Substitutions in a minibinder against a bacterial dUTPase

The target is deoxyuridine 5'-triphosphate nucleotidohydrolase from Syntrophus aciditrophicus.

Target sequence: MTGIRISVQTLPHFEGLSLPRYMSEHAAGMDICAAVADEVVILPGERALIPTGIAIALPEGFEAQIRPRSGLALKHGVTLVNAPGTIDADYRGEIGVLLINHGNDPFVVARGSRVAQMVIAPVCRVAWSESGSLETTTRGDGGFGHTDES

Starting binder sequence: MSQRERLKREALAIARAVLAEIAEAAEREELDSDEAKRIVRAGMREAIALRQEFLRRLRSLEGEEAERAFRRYKRRQRRALRRYRRLLQ

Structure prediction before any mutation:
Amino acid sequence: MTGIRISVQTLPHFEGLSLPRYMSEHAAGMDICAAVADEVVILPGERALIPTGIAIALPEGFEAQIRPRSGLALKHGVTLVNAPGTIDADYRGEIGVLLINHGNDPFVVARGSRVAQMVIAPVCRVAWSESGSLETTTRGDGGFGHTDES
Amino acid sequence: MSQRERLKREALAIARAVLAEIAEAAEREELDSDEAKRIVRAGMREAIALRQEFLRRLRSLEGEEAERAFRRYKRRQRRALRRYRRLLQ
Repeated sequence: MTGIRISVQTLPHFEGLSLPRYMSEHAAGMDICAAVADEVVILPGERALIPTGIAIALPEGFEAQIRPRSGLALKHGVTLVNAPGTIDADYRGEIGVLLINHGNDPFVVARGSRVAQMVIAPVCRVAWSESGSLETTTRGDGGFGHTDES
Repeated sequence: MSQRERLKREALAIARAVLAEIAEAAEREELDSDEAKRIVRAGMREAIALRQEFLRRLRSLEGEEAERAFRRYKRRQRRALRRYRRLLQ
């Protein structure tokens, strides 16, 4: 098996839903579905915490990132308040998706609809090495499209 | 389709229609003030709250009691819609 194995627990309100899955061969993330009992309506400018009915046990050295779905962002202006949401390896609570509606119309979250994507990623820990100067690059201290002609 | 499933579906449809009618009322009067926006938001929130209250009640009701609760829900939605339409005139 070329992936990693992660334990998942389903909660009662998950009944009848499908576990997160990759929707294409090259997808970096898995779609996560809403485990709401009844449709949730999110008004423009408002937010709602959407249950997923799942909890996971990540192995040490990994995190899960909860990221917006581009389709919801493009079509409805719906994204996450805390993107990316970080799930640490020792978190065992239900995964929640904190949606916000930046669109102009009410947005309806139906049970089983795909509300976010989850990306599993390795975690590096930093050891700082303080320096009096930084090695130069072609970018230098320029930003956003700057080109250093050195 | 069970009675509960049917009533939930109908309750959502009514709430969505009320949301649309409030938005249309503000658009029809070409209202774009901060006060009009506040009134629209309040009306939409009330329509959503009425549906949520009905759904909570429905969990413990069935038969004629559920139908009566639904008729009350419909009346409350209509009353609220009339009130917010007046505010947007």

All structures here are computed, and every effect on binding is a prediction rather than a measurement.

Variant 1. Carrying R9A+M44W, the binder is predicted to bind the target far more readily. On its second helix, Met44 touches only target Leu43, whereas Trp44 also reaches Pro44 and Pro106. Binder position 9 makes no lasting contact either way, and binder Arg41 loses its salt bridge to target Glu46. The broad indole plausibly helps by covering more nonpolar surface, though the substitutions are not separated here. This becomes the parent sequence.

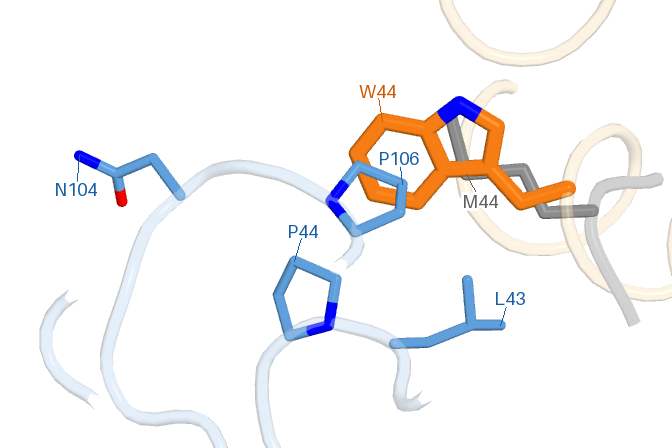
M44W beside target Leu43, Pro44, Asn104 and Pro106, with the old side chain gray, the new one orange and target residues blue. These views use one predicted model apiece and draw its polar contacts as dashes; the text follows the consensus of the predictions, so the two can differ.

Variant 2. W44H+I48F yields a binder expected to grip the target far less firmly than the parent sequence. In the parent, Trp44 covers the target's leucine and proline patch, and Ile48 rests on target Val41 and Leu43. The variant cannot be placed reliably, so contacts cannot show whether the smaller, more polar histidine or the bulkier phenylalanine is responsible. Neither is kept.

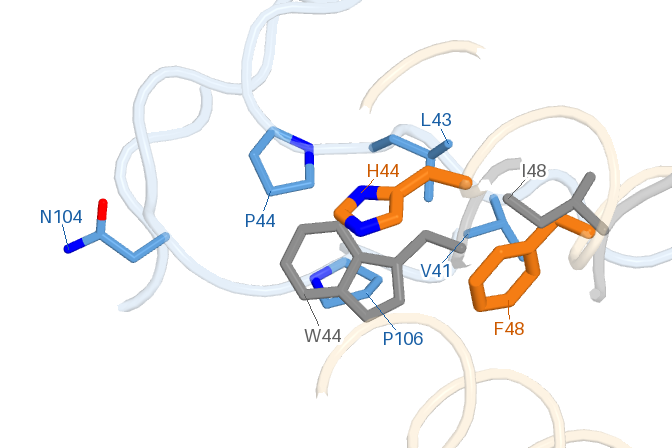
W44H+I48F with target Val41, Leu43, Pro44 and Pro106.

Variant 3. Per the model, L19E probably impairs recognition of the target. Both side chains reach from the first helix to target Pro106, but a carboxylate is presumably a poor partner for that nonpolar ring. Binder Arg41 gains contacts with target Leu43 and Glu46, while binder Lys8, Leu12 and Arg16 lose interactions with target Asp38, Glu39 and Val108, respectively. Leu19 stays.

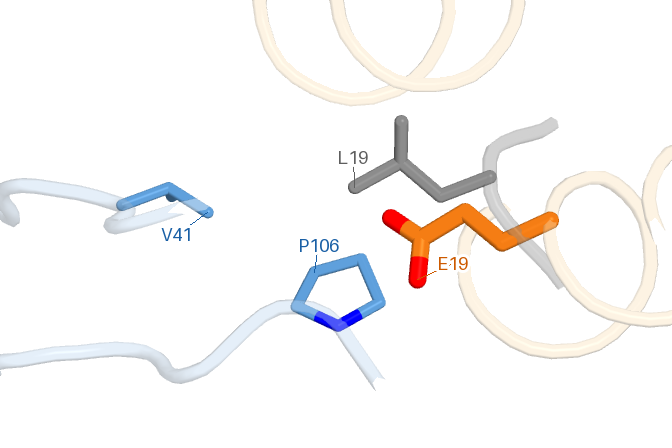
L19E near target Val41 and Pro106.

Variant 4. Under W44M+I48V, the computed affinity moves downward. Binder Met44 keeps target Leu43 but gives up both prolines. Val48 meets target Val41 and Leu43 as isoleucine does, and binder Leu19 now touches Leu43 too. Shrinking two neighboring side chains may leave the nonpolar patch less well covered, and the parent sequence stands.

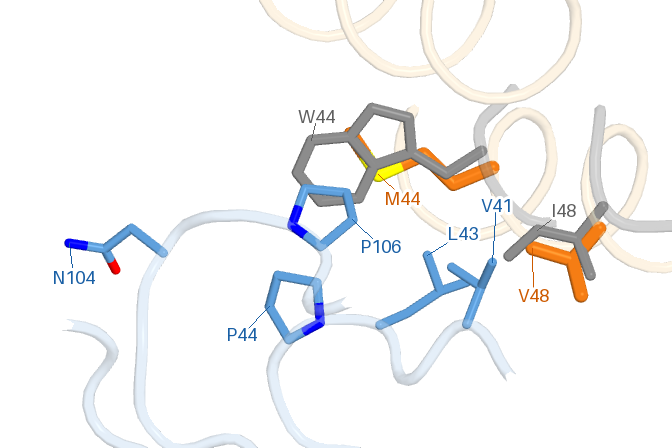
W44M+I48V facing target Val41, Leu43, Pro44 and Pro106.

Variant 5. With K8N+L12Y in place, predicted binding falls. On the first helix, Asn8 offers target Asp38 a hydrogen bond instead of lysine's salt bridge, while Tyr12 keeps target Glu39 and adds Val108. Binder Arg41 loses its hydrogen bond to the target's Pro44 backbone. The polar losses may outweigh the extra packing, and the pair is dropped.

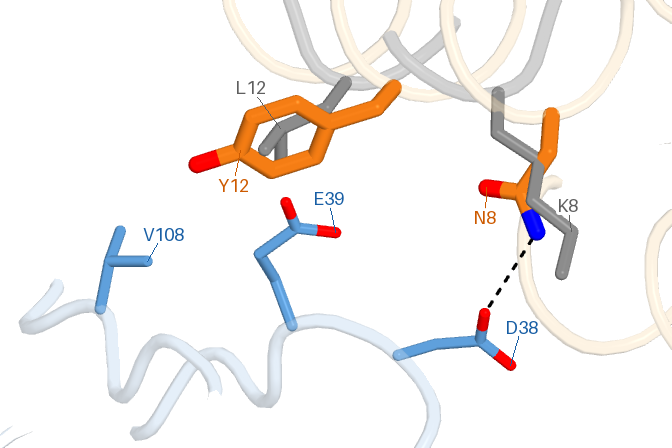
K8N+L12Y beside target Asp38, Glu39 and Val108.

Variant 6. For R41Q+W44M, we would expect binding to be far weaker than that of the parent sequence, which is retained. The substitutions remove both the arginine that hydrogen-bonds to the backbone of target Pro44 and the indole that lies against that proline. No dependable pose emerges to show what their replacements do.

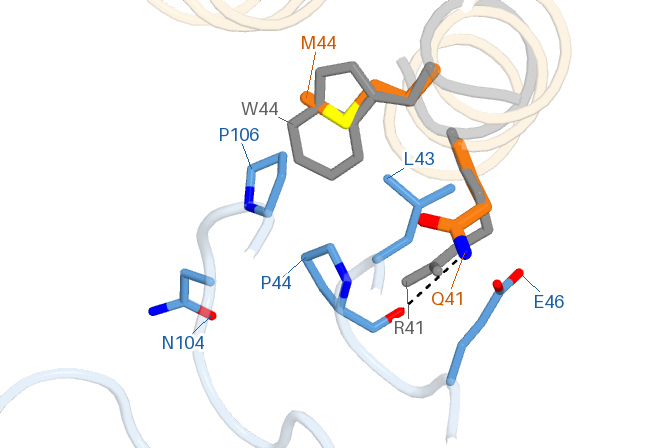
R41Q+W44M with target Leu43, Pro44, Glu46 and Pro106.

Variant 7. Given W44V, the binder is predicted to engage the target far less readily. This single substitution shows that position 44 matters in this parent. The bound arrangement is uncertain, but a short, branched valine probably cannot span target Leu43, Pro44 and Pro106 as tryptophan does, and it is also less suited to a helix. Trp44 stays.

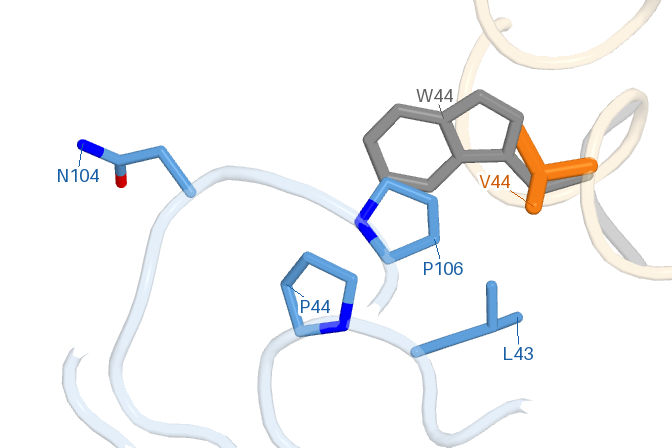
W44V laid onto the parent's pose, with target Leu43, Pro44, Asn104 and Pro106.

Variant 8. L19F+W44L gives a binder modeled to hold the target far less firmly than the parent sequence. Both original residues touch target Pro106, one from each helix. An aromatic ring at position 19 apparently does not make up for the one removed at 44, although no trustworthy pose is available to explain why. The pair is set aside.

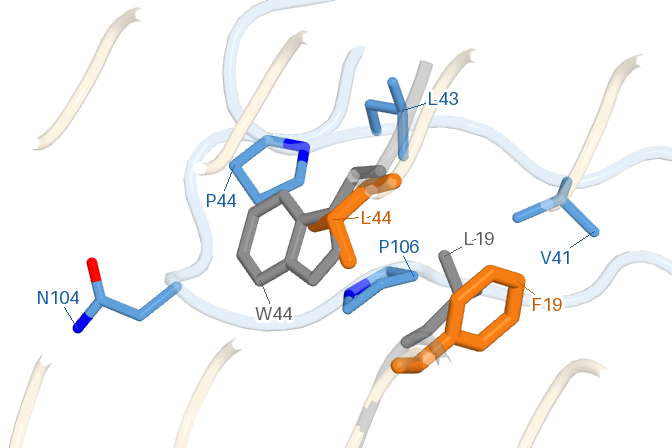
L19F+W44L near target Val41, Leu43, Pro44 and Pro106.

Variant 9. According to the model, L12Y+R51P probably weakens recognition. Arg51, on the second helix, holds target Glu39 by both a salt bridge and a backbone hydrogen bond. Proline supplies neither and may distort the helix. Binder Tyr12 adds target Asp38 to its Glu39 contact, and binder Arg16 and Arg41 gain salt bridges to Glu39 and Glu46, seemingly without compensating. The parent sequence is unchanged.

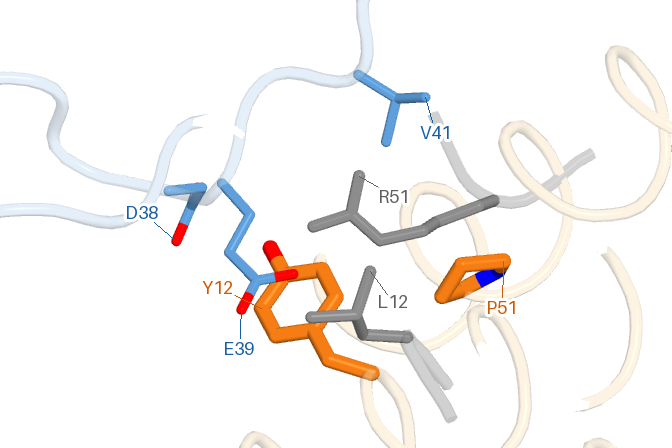
L12Y+R51P beside target Asp38, Glu39 and Val41.

Variant 10. Under R41Y+R51N, predicted affinity drops sharply. Binder Tyr41 leans on target Leu43 in place of arginine's hydrogen bond to the Pro44 backbone, and Asn51 loses hold of target Glu39. Removing two long, positive side chains opposite an acidic surface is a likely cause, though their shares are unknown. Both arginines remain.

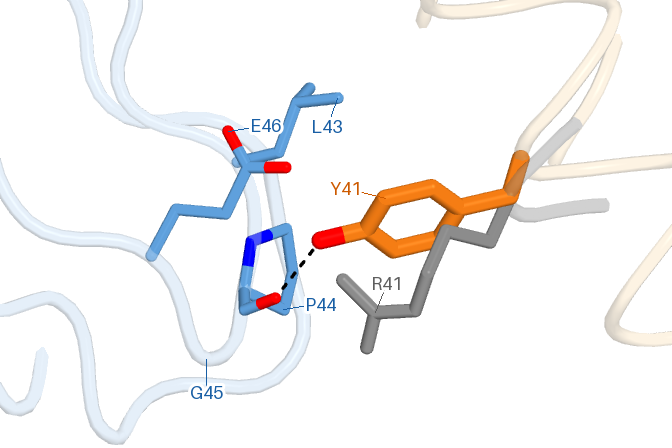
R41Y with target Leu43, Pro44, Gly45 and Glu46.

Variant 11. With A23K in place, computed binding rises. Ala23, on the first helix, has no persistent contact with the target. Lysine reaches a target loop, forming a salt bridge with Asp105 and a hydrogen bond to the backbone of Asn104, and binder Arg41 regains its bridge to target Glu46. Length and positive charge together appear to supply an extra anchor. This variant becomes the parent sequence.

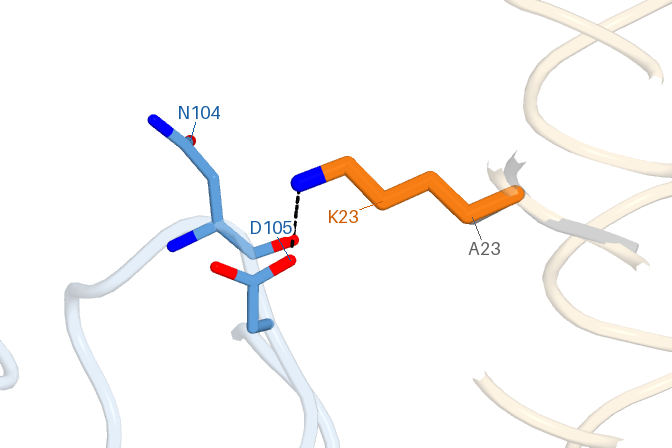
A23K beside target Asn104 and Asp105.

Variant 12. For K8N+K23S, binding is expected to be far weaker than for the parent sequence. Binder Asn8 reduces the salt bridge with target Asp38 to a hydrogen bond, while Ser23 loses target Asn104 and only grazes Asp105. A new bridge from binder Arg59 to Asp38 seems too little to offset the loss of both lysines, which are therefore kept.

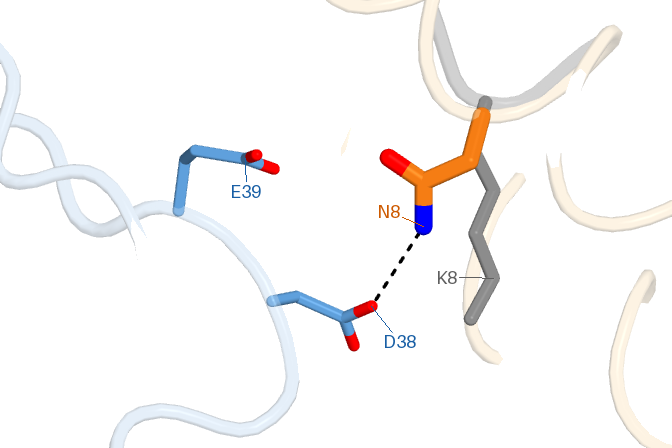
K8N near target Asp38 and Glu39.

Variant 13. Bearing L19M, the binder is predicted to bind about as before. Methionine rests against target Pro106 just as leucine does, suggesting that a nonpolar side chain of similar size serves equally well. The parent sequence keeps leucine.

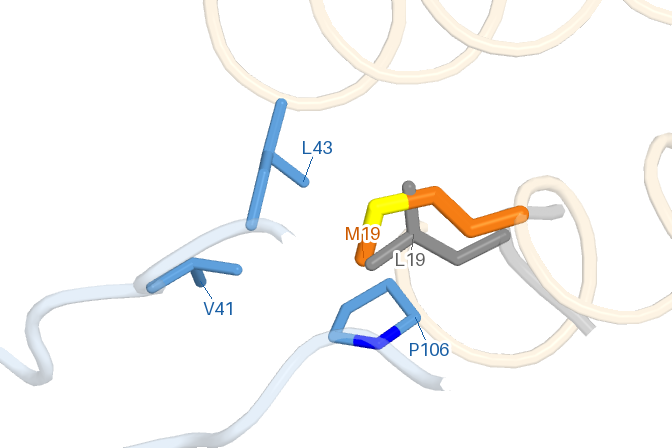
L19M with target Val41, Leu43 and Pro106.

Variant 14. R45K+R51K produces a binder expected to grip less firmly than the parent sequence, and is not adopted. On the second helix, Lys45 preserves the salt bridge to target Glu46 and adds contact with Leu43. Lys51, however, merely brushes target Glu39 and Val41. Binder Arg16 and Arg59 pick up bridges to target Glu39 and Asp38. Since charge is conserved, the cost may lie in losing the guanidinium group that lets Arg51 engage both side chain and backbone.

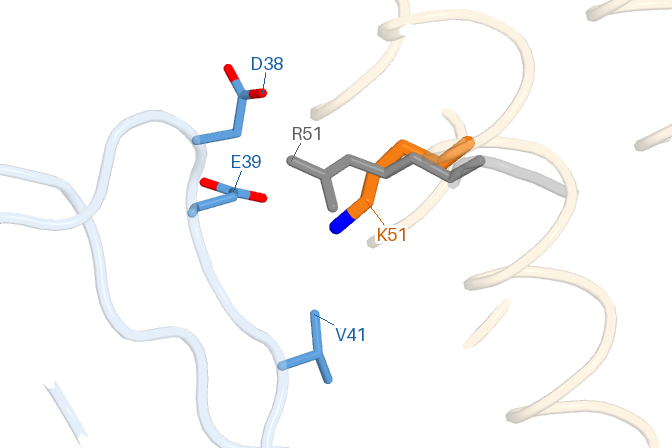
R51K facing target Asp38, Glu39 and Val41.

Variant 15. Per the model, K23A+L55R probably impairs recognition severely. Ala23 gives up target Asn104 and Asp105. On the second helix, Arg55 retains leucine's packing against target Asp38 and adds salt bridges to Asp38 and Glu39, but binder Lys8 loses its own bridge to Asp38. The arginine may largely compete for a site already served while a separate anchor disappears. Neither substitution is carried forward.

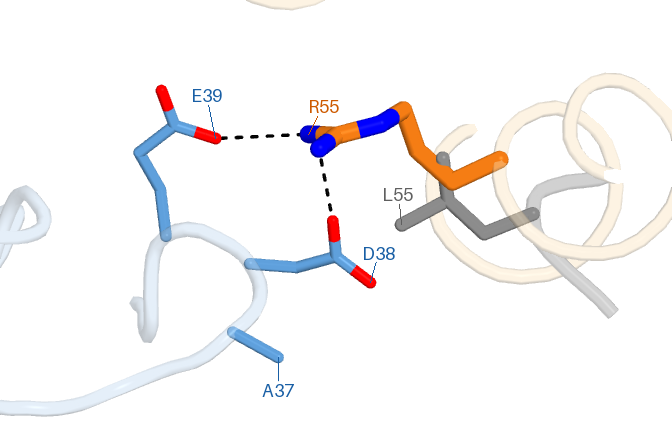
L55R beside target Ala37, Asp38 and Glu39.

Variant 16. Under R16L+W44M, modeled affinity moves upward. On the first helix, Leu16 keeps arginine's contact with target Val108 and adds Val41, matching a nonpolar side chain to two strand valines. Binder Met44 touches target Leu43 but leaves the prolines. Because the earlier pairs containing W44M fare worse, Leu16 is the likelier source of the gain, though it is not tested alone. Both substitutions enter the parent sequence.

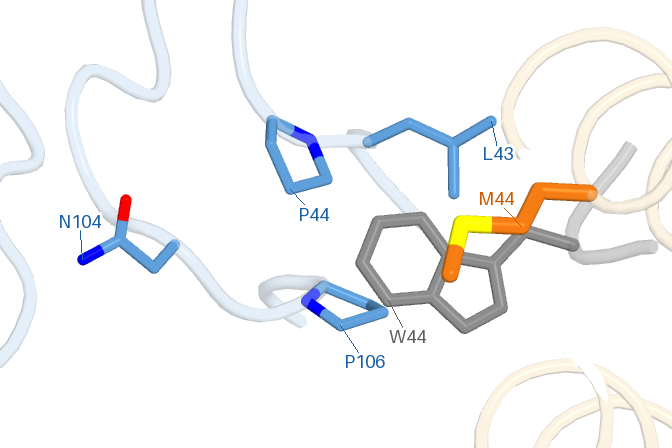
W44M with target Leu43, Pro44, Asn104 and Pro106.

Variant 17. With L19V in place, predicted binding stays roughly level. The smaller valine still reaches target Pro106, so this contact does not seem to need leucine's full length. The parent sequence is retained.

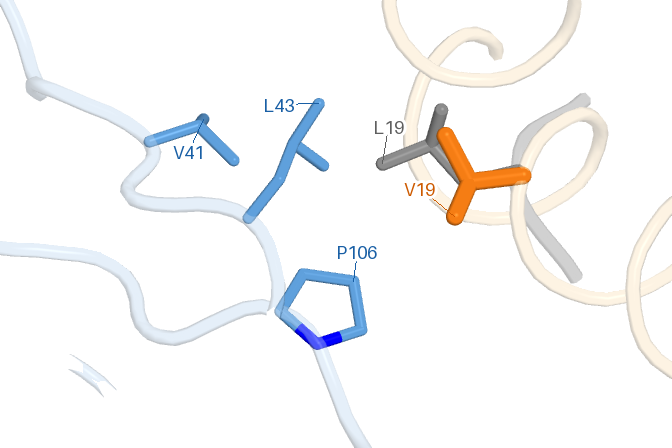
L19V near target Val41, Leu43 and Pro106.

Variant 18. For L19M, now alongside binder Leu16 and Met44, we would expect binding on par with that of the parent sequence. Met19 maintains leucine's contact with target Pro106, and Met44 now touches that proline as well, without evident benefit. Leu19 stays.

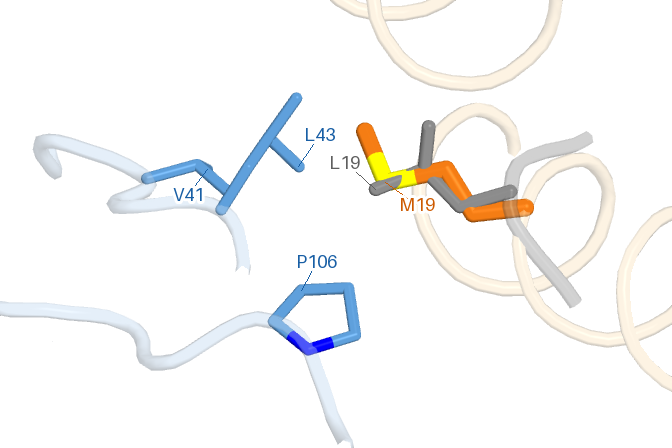
L19M beside target Val41, Leu43 and Pro106.

The best design overall is variant 16, predicted to bind far more strongly than the start, with a confidently modeled interface. Its net change is R9A+R16L+A23K, since position 44 has returned to methionine.

Final binder sequence: MSQRERLKAEALAIALAVLAEIKEAAEREELDSDEAKRIVRAGMREAIALRQEFLRRLRSLEGEEAERAFRRYKRRQRRALRRYRRLLQ

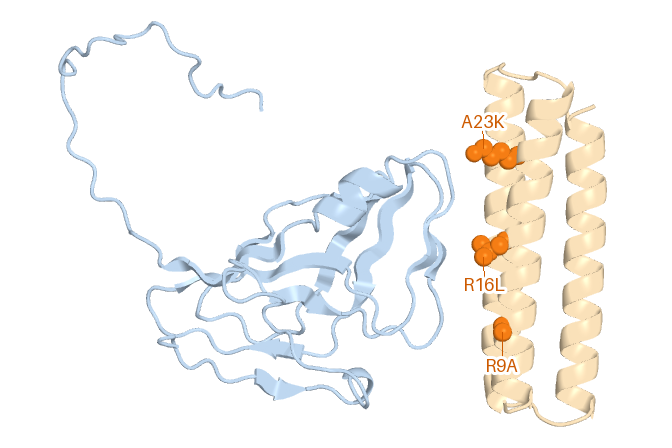
The whole final complex, with the target pale blue, the binder pale orange and side chains that differ from the start as orange spheres.

For this target, the predictions favor a nonpolar center flanked by long, positive side chains. In the center, binder Leu16 covers target Val41 and Val108, and binder Ile48 covers Val41 and Leu43. Binder position 44 appears to need nonpolar reach toward target Leu43: tryptophan is favored alongside Arg16, and methionine serves alongside Leu16. Binder position 19 accepts leucine, methionine or valine against target Pro106.

Around that center, the favored binder-to-target pairs are Lys8 with Asp38, Lys23 with Asp105 and the Asn104 backbone, Arg41 and Arg45 with Glu46, and Arg51 with Glu39. Binder Leu12 and Leu55 add packing against target Glu39 and Asp38.

Single substitutions argue against glutamate at binder position 19, alanine at 23 and valine at 44. Paired substitutions suggest, less directly, avoiding the replacement of Lys8, Arg41 or Arg51. In these predictions, salt bridges gained elsewhere do not make up for losing the anchors at binder positions 23 and 51.